The target is a type II toxin-antitoxin system mRNA interferase toxin of the RelE/StbE family, from Verrucomicrobiota.

Target sequence: MSQATEIYSREFDSVFLKLPPRIRELVEAKIRDLGSHLADFPHRRLKGRSEYRLRAGDYRIIYEFDRARNILYLIAIGHRREVYR

Starting antibody Fv, numbered sequentially along each chain: VH: EVQLQESGPSLVKPSQTLSLTCSVTGDSITSHYWSWIRKFPGNKLEYMGYIDTDGEADYHPSLKSRISITRDTSKNQYYLQLNSVTTEDTATYYCARGGLDYWGQGTSVTVSS VL: DIVLTQSPATLSVTPGDSVSLSCRASQSISDFLHWYQQKSHESPRLLIKYASTLESGIPSRFSGSGSGTDFTLSINSVETEDFGMYFCQQSDDIPYTFGGGTKLEIK

Computed backbone of the complex, before any changes:
Amino acid sequence: MSQATEIYSREFDSVFLKLPPRIRELVEAKIRDLGSHLADFPHRRLKGRSEYRLRAGDYRIIYEFDRARNILYLIAIGHRREVYR
Amino acid sequence: EVQLQESGPSLVKPSQTLSLTCSVTGDSITSHYWSWIRKFPGNKLEYMGYIDTDGEADYHPSLKSRISITRDTSKNQYYLQLNSVTTEDTATYYCARGGLDYWGQGTSVTVSS
Amino acid sequence: DIVLTQSPATLSVTPGDSVSLSCRASQSISDFLHWYQQKSHESPRLLIKYASTLESGIPSRFSGSGSGTDFTLSINSVETEDFGMYFCQQSDDIPYTFGGGTKLEIK
């Protein structure tokens, strides 16, 4: 399957760039995997919201996607207790 | 081209562990997500969980305490273990590729004393 | 969990009839709804993905429609090979869930 186009929000980038190097590598690997399987990835939707979450250790990545256009929107990232507003 | 085949015992006693194997041909198990699904008497289908491309698994919340999905990449196989079974676990068990586009033939498992 | 409710439970028809099977979701699932056929002693076979996309190798008499909460599988001019169980399945949220099925049987 072709890799999705990844679009990152400013909020995502501001948190991501401050993460320890090992956590950044884990997050990048998880995003790449999600983006190569958008159509058949086991997406987990946030309760009562349009966004989805992806787990990376103790961190959570909040995303949306457009299956037809193969686009992945990285909305936010944070520690699992802090990222859900 | 892609084929999946379940194997394992057809009869398991209550409180024992159900162990099933899915053998995959025509595709690499490291290139996709792989699932276990079961069909109860009365035609109710339940998604049990999956194993991802990195070999990590995630499970239906109702089964989380007693289920394990693992793989052996050298054999191109992945596995289901379901602990502490009861008669309510009697079902036909299927393995399936991530998007549920390819299914195995299914294996009937009866849990009975 | 997203509940999928299929109706009717059973359809009794004569070959040549056209039929529609309903699947209703407990919340919006966009177009993340898929249809399967399961004949006696066989595994499920994917017919329609994403509400309306016909899977390769599936006869054109099958079609799907709907979005959000209400979905329909249509069979135009049922053939004898079409009798069996039909299930809908959602992929909007893990765990995936299935409808209770509709049995299509000969009258």

All structures and binding outcomes here are computed predictions rather than measurements.

## Candidate 1: L:I94→V

Antibody residues carry H: (heavy) or L: (light), while target residues have no prefix. In CDR-L3, L:I94 packs against P42 and R44 and shares a backbone hydrogen bond with H43. What does L:I94→V do?

Result: Predicted affinity falls, so the starting antibody remains the working design. Valine keeps both packing partners but loses the hydrogen bond. The shorter side chain may seat the loop less well.

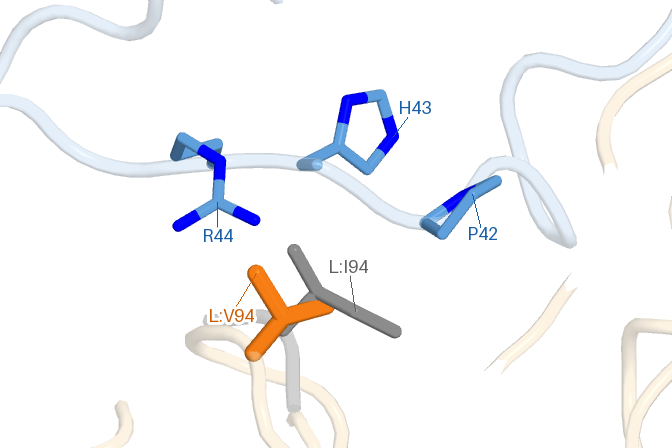
L:I94→V beside P42, H43 and R44, with the old side chain gray, the new one orange and target residues blue. The close-ups each come from a single predicted structure, whose polar contacts are dashed; a bond that most other predictions lack is treated as absent in the text.

## Candidate 2: L:S28→E + L:Y50→T

L:S28 in CDR-L1 has no steady contact, while L:Y50 in CDR-L2 hydrogen-bonds to the A39 backbone and lies against R67. How does L:S28→E + L:Y50→T fare?

Result: Predicted affinity falls sharply, and both swaps are dropped. The complex cannot be modelled reliably. Losing the ring against R67 is a plausible cause, but the glutamate could also be responsible.

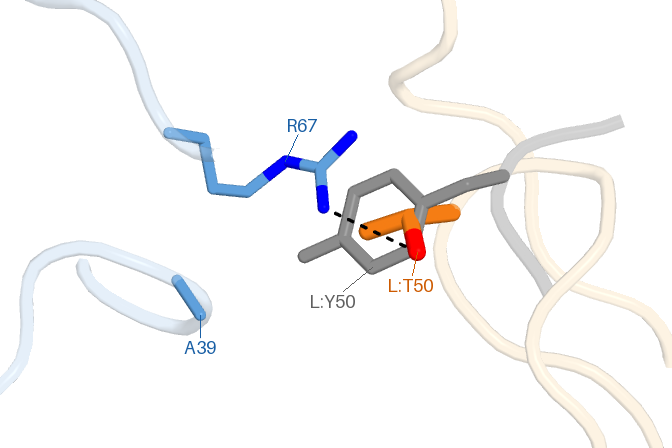
L:Y50→T with target A39 and R67.

## Candidate 3: H:G98→I

H:G98 in CDR-H3 only grazes D40. What follows from H:G98→I?

Result: Predicted affinity rises, and this becomes the working design. Isoleucine packs against D40 and P42, probably filling space that glycine leaves empty.

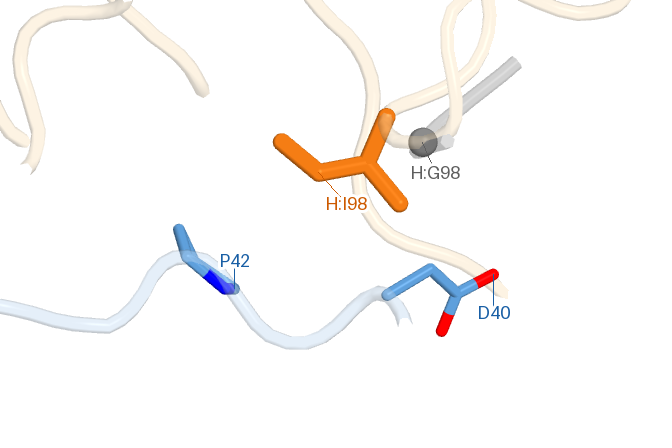
H:G98→I with target D40 and P42.

## Candidate 4: L:D92→E

In CDR-L3, L:D92 forms a salt bridge with R45 and a hydrogen bond with Y52. Does L:D92→E make a difference?

Result: The swap lowers predicted affinity and is set aside. Glutamate keeps both interactions and adds packing on R45, so the contacts do not explain the loss.

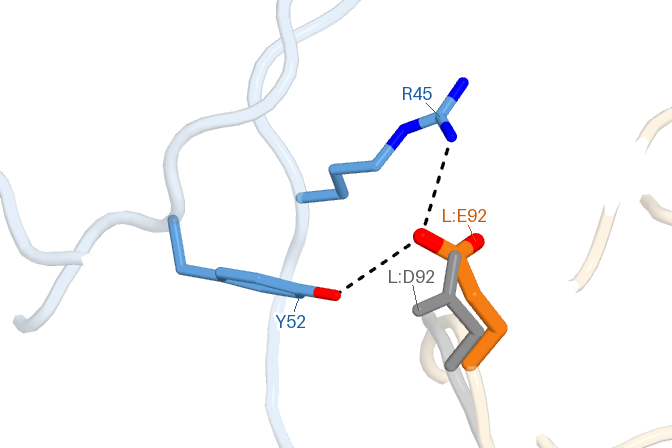
L:D92→E with target R45 and Y52.

## Candidate 5: L:S30→Q + L:Y50→F

L:S30 in CDR-L1 makes no lasting contact. L:Y50 bonds to the A39 backbone and packs against A39 and R67. Where does L:S30→Q + L:Y50→F lead?

Result: Predicted affinity goes up, and both swaps join the working design. Glutamine reaches Y52 with a hydrogen bond, while phenylalanine keeps the packing and gives up the bond to A39. Elsewhere, H:D52 and H:D54 lose salt bridges to K30. The ring seems to matter more than its hydroxyl, though neither swap can be credited alone.

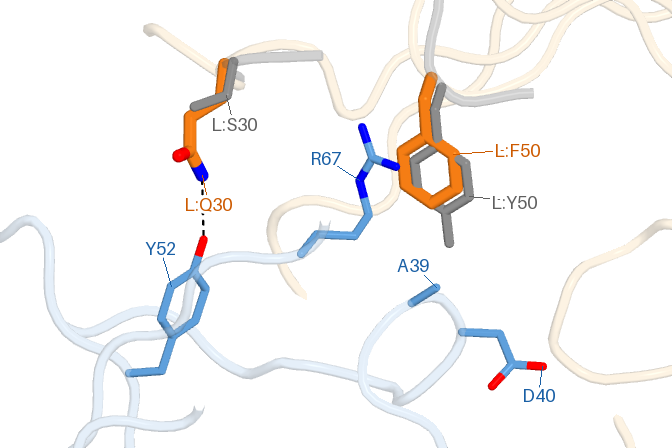
L:S30→Q + L:Y50→F with target A39, D40, Y52 and R67.

## Candidate 6: L:D31→Y

L:D31 in CDR-L1 forms a salt bridge with R67. What happens with L:D31→Y?

Result: There is a large fall in predicted affinity, and aspartate stays. Tyrosine finds no steady partner, suggesting that a neutral ring here cannot replace the charge that pairs with R67.

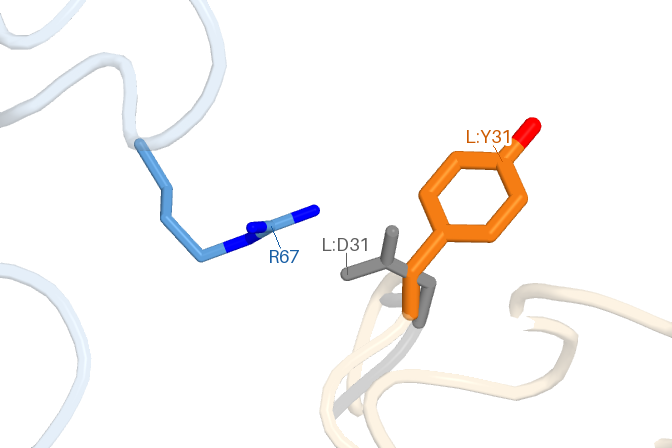
L:D31→Y with target R67.

## Candidate 7: H:T53→K + H:D54→S

In CDR-H2 of the working design, H:T53 only brushes D33, and H:D54 has no stable contact. What comes of H:T53→K + H:D54→S?

Result: The pair raises predicted affinity and is carried forward. Lysine forms a salt bridge with D33, while serine makes no steady contact. The bridge is the likelier cause, but removing a negative charge from this loop may help too.

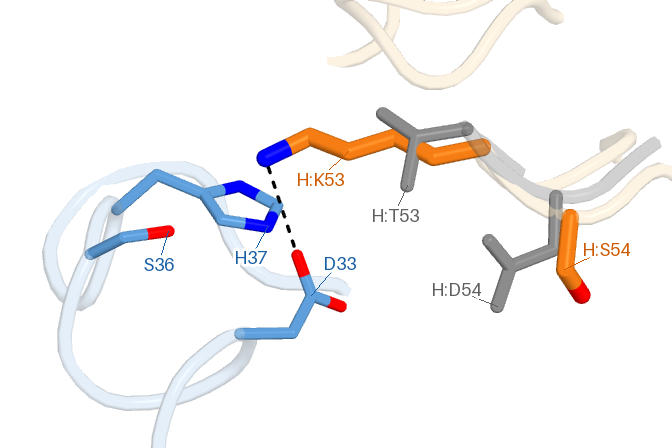
H:T53→K + H:D54→S with target D33, S36 and H37.

## Candidate 8: H:I98→F + H:G99→N

H:I98 packs against D40 and P42, and its CDR-H3 neighbor H:G99 scarcely meets D40. How does the interface take H:I98→F + H:G99→N?

Result: Predicted affinity falls steeply, leaving the working design unchanged. Phenylalanine adds F41 to the packing partners, asparagine remains marginal at D40, and H:Y33 stops packing on D33. The ring may crowd the site, or the loop may need glycine's flexibility.

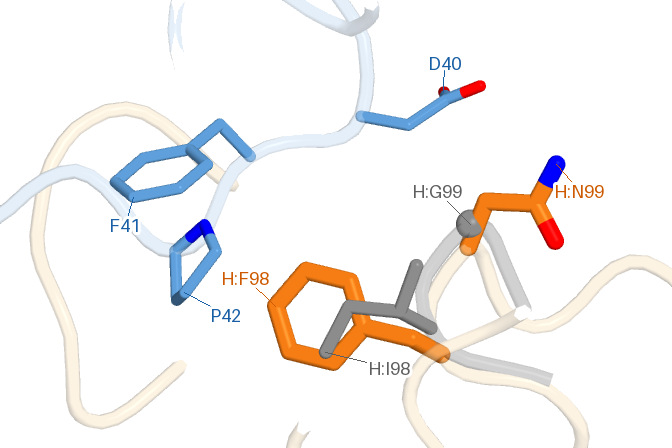
H:I98→F + H:G99→N with target D40, F41 and P42.

## Candidate 9: L:F32→R + L:I94→L

L:F32 in CDR-L1 rests against F65 and R67. L:I94 holds P42, H43 and R44. What is the effect of L:F32→R + L:I94→L?

Result: Predicted affinity holds about level, and neither swap is adopted. Leucine preserves isoleucine's contacts, including the backbone bond. Arginine keeps F65 and hydrogen-bonds to Y52, but puts a positive charge near R67. Gain and repulsion may cancel.

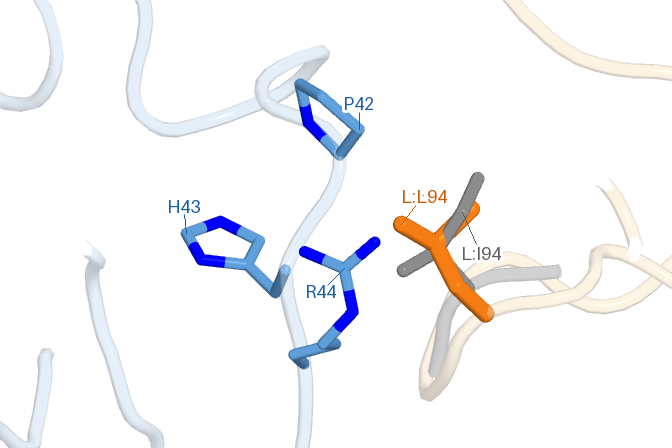
L:I94→L with target P42, H43 and R44.

## Candidate 10: H:G99→D + L:I94→P

H:G99 lightly touches D40, while L:I94 packs on P42 and R44 and bonds to the H43 backbone. What does H:G99→D + L:I94→P bring?

Result: Predicted affinity falls a long way, and the pair is discarded. No dependable binding arrangement emerges. Either swap could be the cause: aspartate may repel D40, and proline restricts the backbone and has no amide hydrogen to donate.

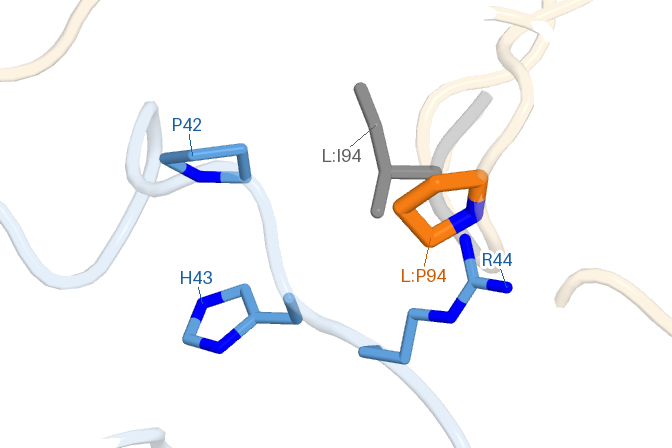
L:I94→P with target P42, H43 and R44.

## Candidate 11: L:D93→L

L:D93 in CDR-L3 packs against R45 and hydrogen-bonds to its backbone. How does L:D93→L turn out?

Result: A steep fall in predicted affinity keeps aspartate in place. Leucine hardly reaches R45, and L:I94 loses its bond to H43, although H:K53 gains packing on D33. Aspartate's hydrogen bond probably anchors this stretch of the loop.

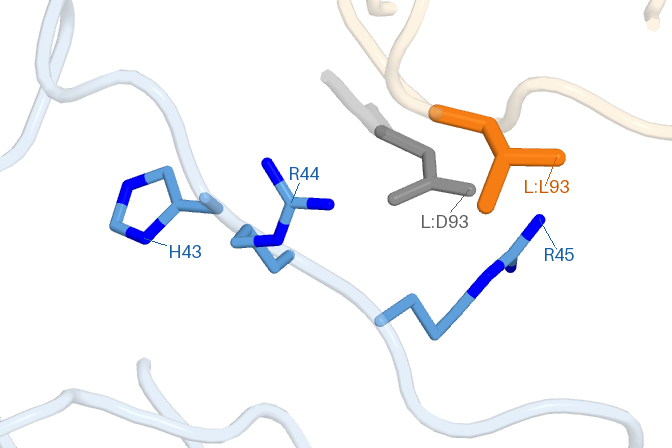
L:D93→L with target H43, R44 and R45.

## Candidate 12: H:Y33→F

H:Y33 in CDR-H1 hydrogen-bonds to D33 and packs against D33, H37, F41 and P42. What changes with H:Y33→F?

Result: Predicted affinity falls heavily, and tyrosine is retained. Phenylalanine keeps H37, F41 and P42 but loses D33, and L:S28 loses a backbone hydrogen bond to R45. New contacts from H:H32 to H37 and H:D52 to K30 do not compensate. Unlike at L:50, the hydroxyl appears crucial here, perhaps because its partner is charged.

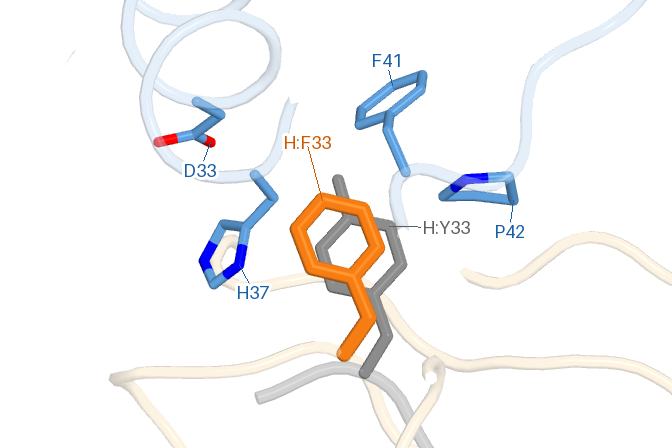
H:Y33→F with target D33, H37, F41 and P42.

## Candidate 13: H:I98→T + H:G99→L

H:I98 lies against D40 and P42, with H:G99 just skimming D40. What should we expect of H:I98→T + H:G99→L?

Result: The pair sends predicted affinity far down and is not kept. Leucine packs on D40, but threonine loses P42 and barely meets D40. H:Y33 loses packing on D33, as does L:I94 on P42, despite new contacts from H:K53 to D33 and H37 and from H:E56 to R55. Weaker packing around P42 may be responsible. Every candidate replacing H:G99 also fares badly, though always with a second swap.

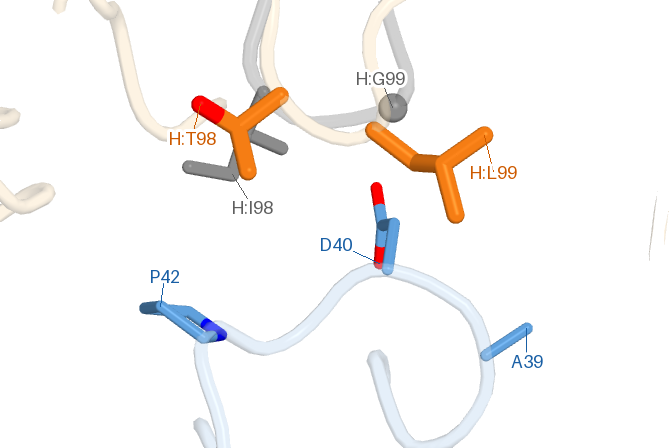
H:I98→T + H:G99→L with target A39, D40 and P42.

## Candidate 14: L:Y96→L

L:Y96 in CDR-L3 makes only glancing contact with D40, F41 and P42. What does L:Y96→L yield?

Result: Predicted affinity falls markedly, so the working design stands. Leucine has no steady target contact, and H:I98 stops packing on D40. The tyrosine may act as a support that positions CDR-H3.

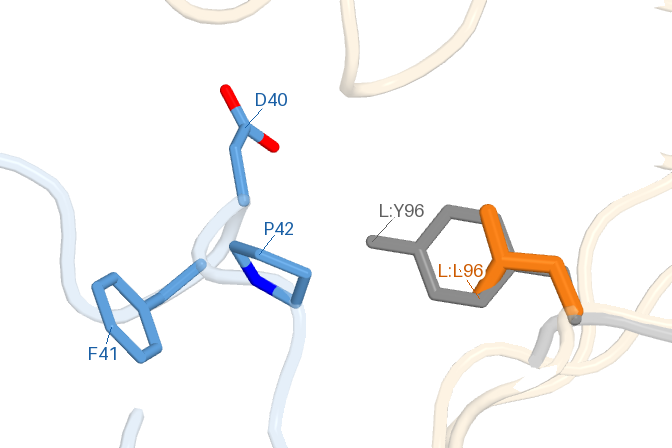
L:Y96→L with target D40, F41 and P42.

## Candidate 15: H:Y50→N

H:Y50 in CDR-H2 packs against P42. How does H:Y50→N compare?

Result: Down goes predicted affinity, and the swap is left out. Asparagine only grazes P42, while H:K53 gains a hydrogen bond to S36 and packing on H37. Aromatic rings pack well against proline, and a small amide is probably a poor substitute.

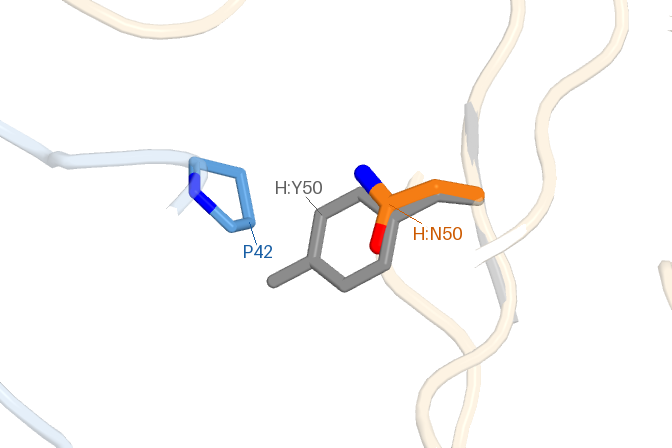
H:Y50→N with target P42.

## The final design and what the target wants

Candidate 7 is the best overall, carrying H:G98→I + H:T53→K + H:D54→S + L:S30→Q + L:Y50→F. Its interface is modelled with confidence, and its predicted affinity is far above that of the starting antibody.

Final sequence: VH: EVQLQESGPSLVKPSQTLSLTCSVTGDSITSHYWSWIRKFPGNKLEYMGYIDKSGEADYHPSLKSRISITRDTSKNQYYLQLNSVTTEDTATYYCARIGLDYWGQGTSVTVSS VL: DIVLTQSPATLSVTPGDSVSLSCRASQSIQDFLHWYQQKSHESPRLLIKFASTLESGIPSRFSGSGSGTDFTLSINSVETEDFGMYFCQQSDDIPYTFGGGTKLEIK

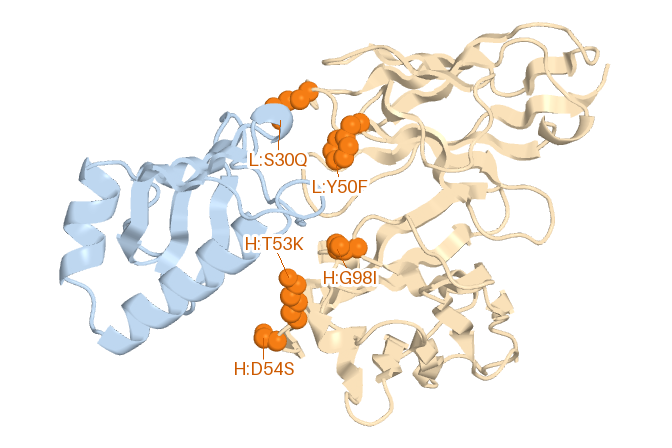
The final complex, with the target pale blue, the binder pale orange and side chains that differ from the start as orange spheres.

The predictions favor surrounding the target loop at P42 with aromatic and aliphatic side chains: tyrosines at H:33 and H:50, isoleucine at H:98, and isoleucine or possibly leucine at L:94, with its backbone bond to H43 intact. L:Y96 appears to support this cluster, and H:99 is safest as glycine.

Around it, they favor matched charges and hydrogen bonds. D33 takes the H:Y33 hydroxyl and H:K53. R67 takes L:D31 and an aromatic ring at L:50, while R45 takes aspartates at L:92 and L:93. L:Q30 bonds to Y52, and L:F32 covers F65. Salt bridges from H:E56 to K30 and H:D58 to R44 complete the modelled interface, though no swap tests them.

The predictions argue against shrinking the side chains around P42, removing the H:Y33 hydroxyl, replacing L:D31 or L:D93 with hydrophobic residues, or lengthening L:D92. A contact gained is no guarantee of higher predicted affinity, and a residue that hardly meets the target may still hold its neighbors in place.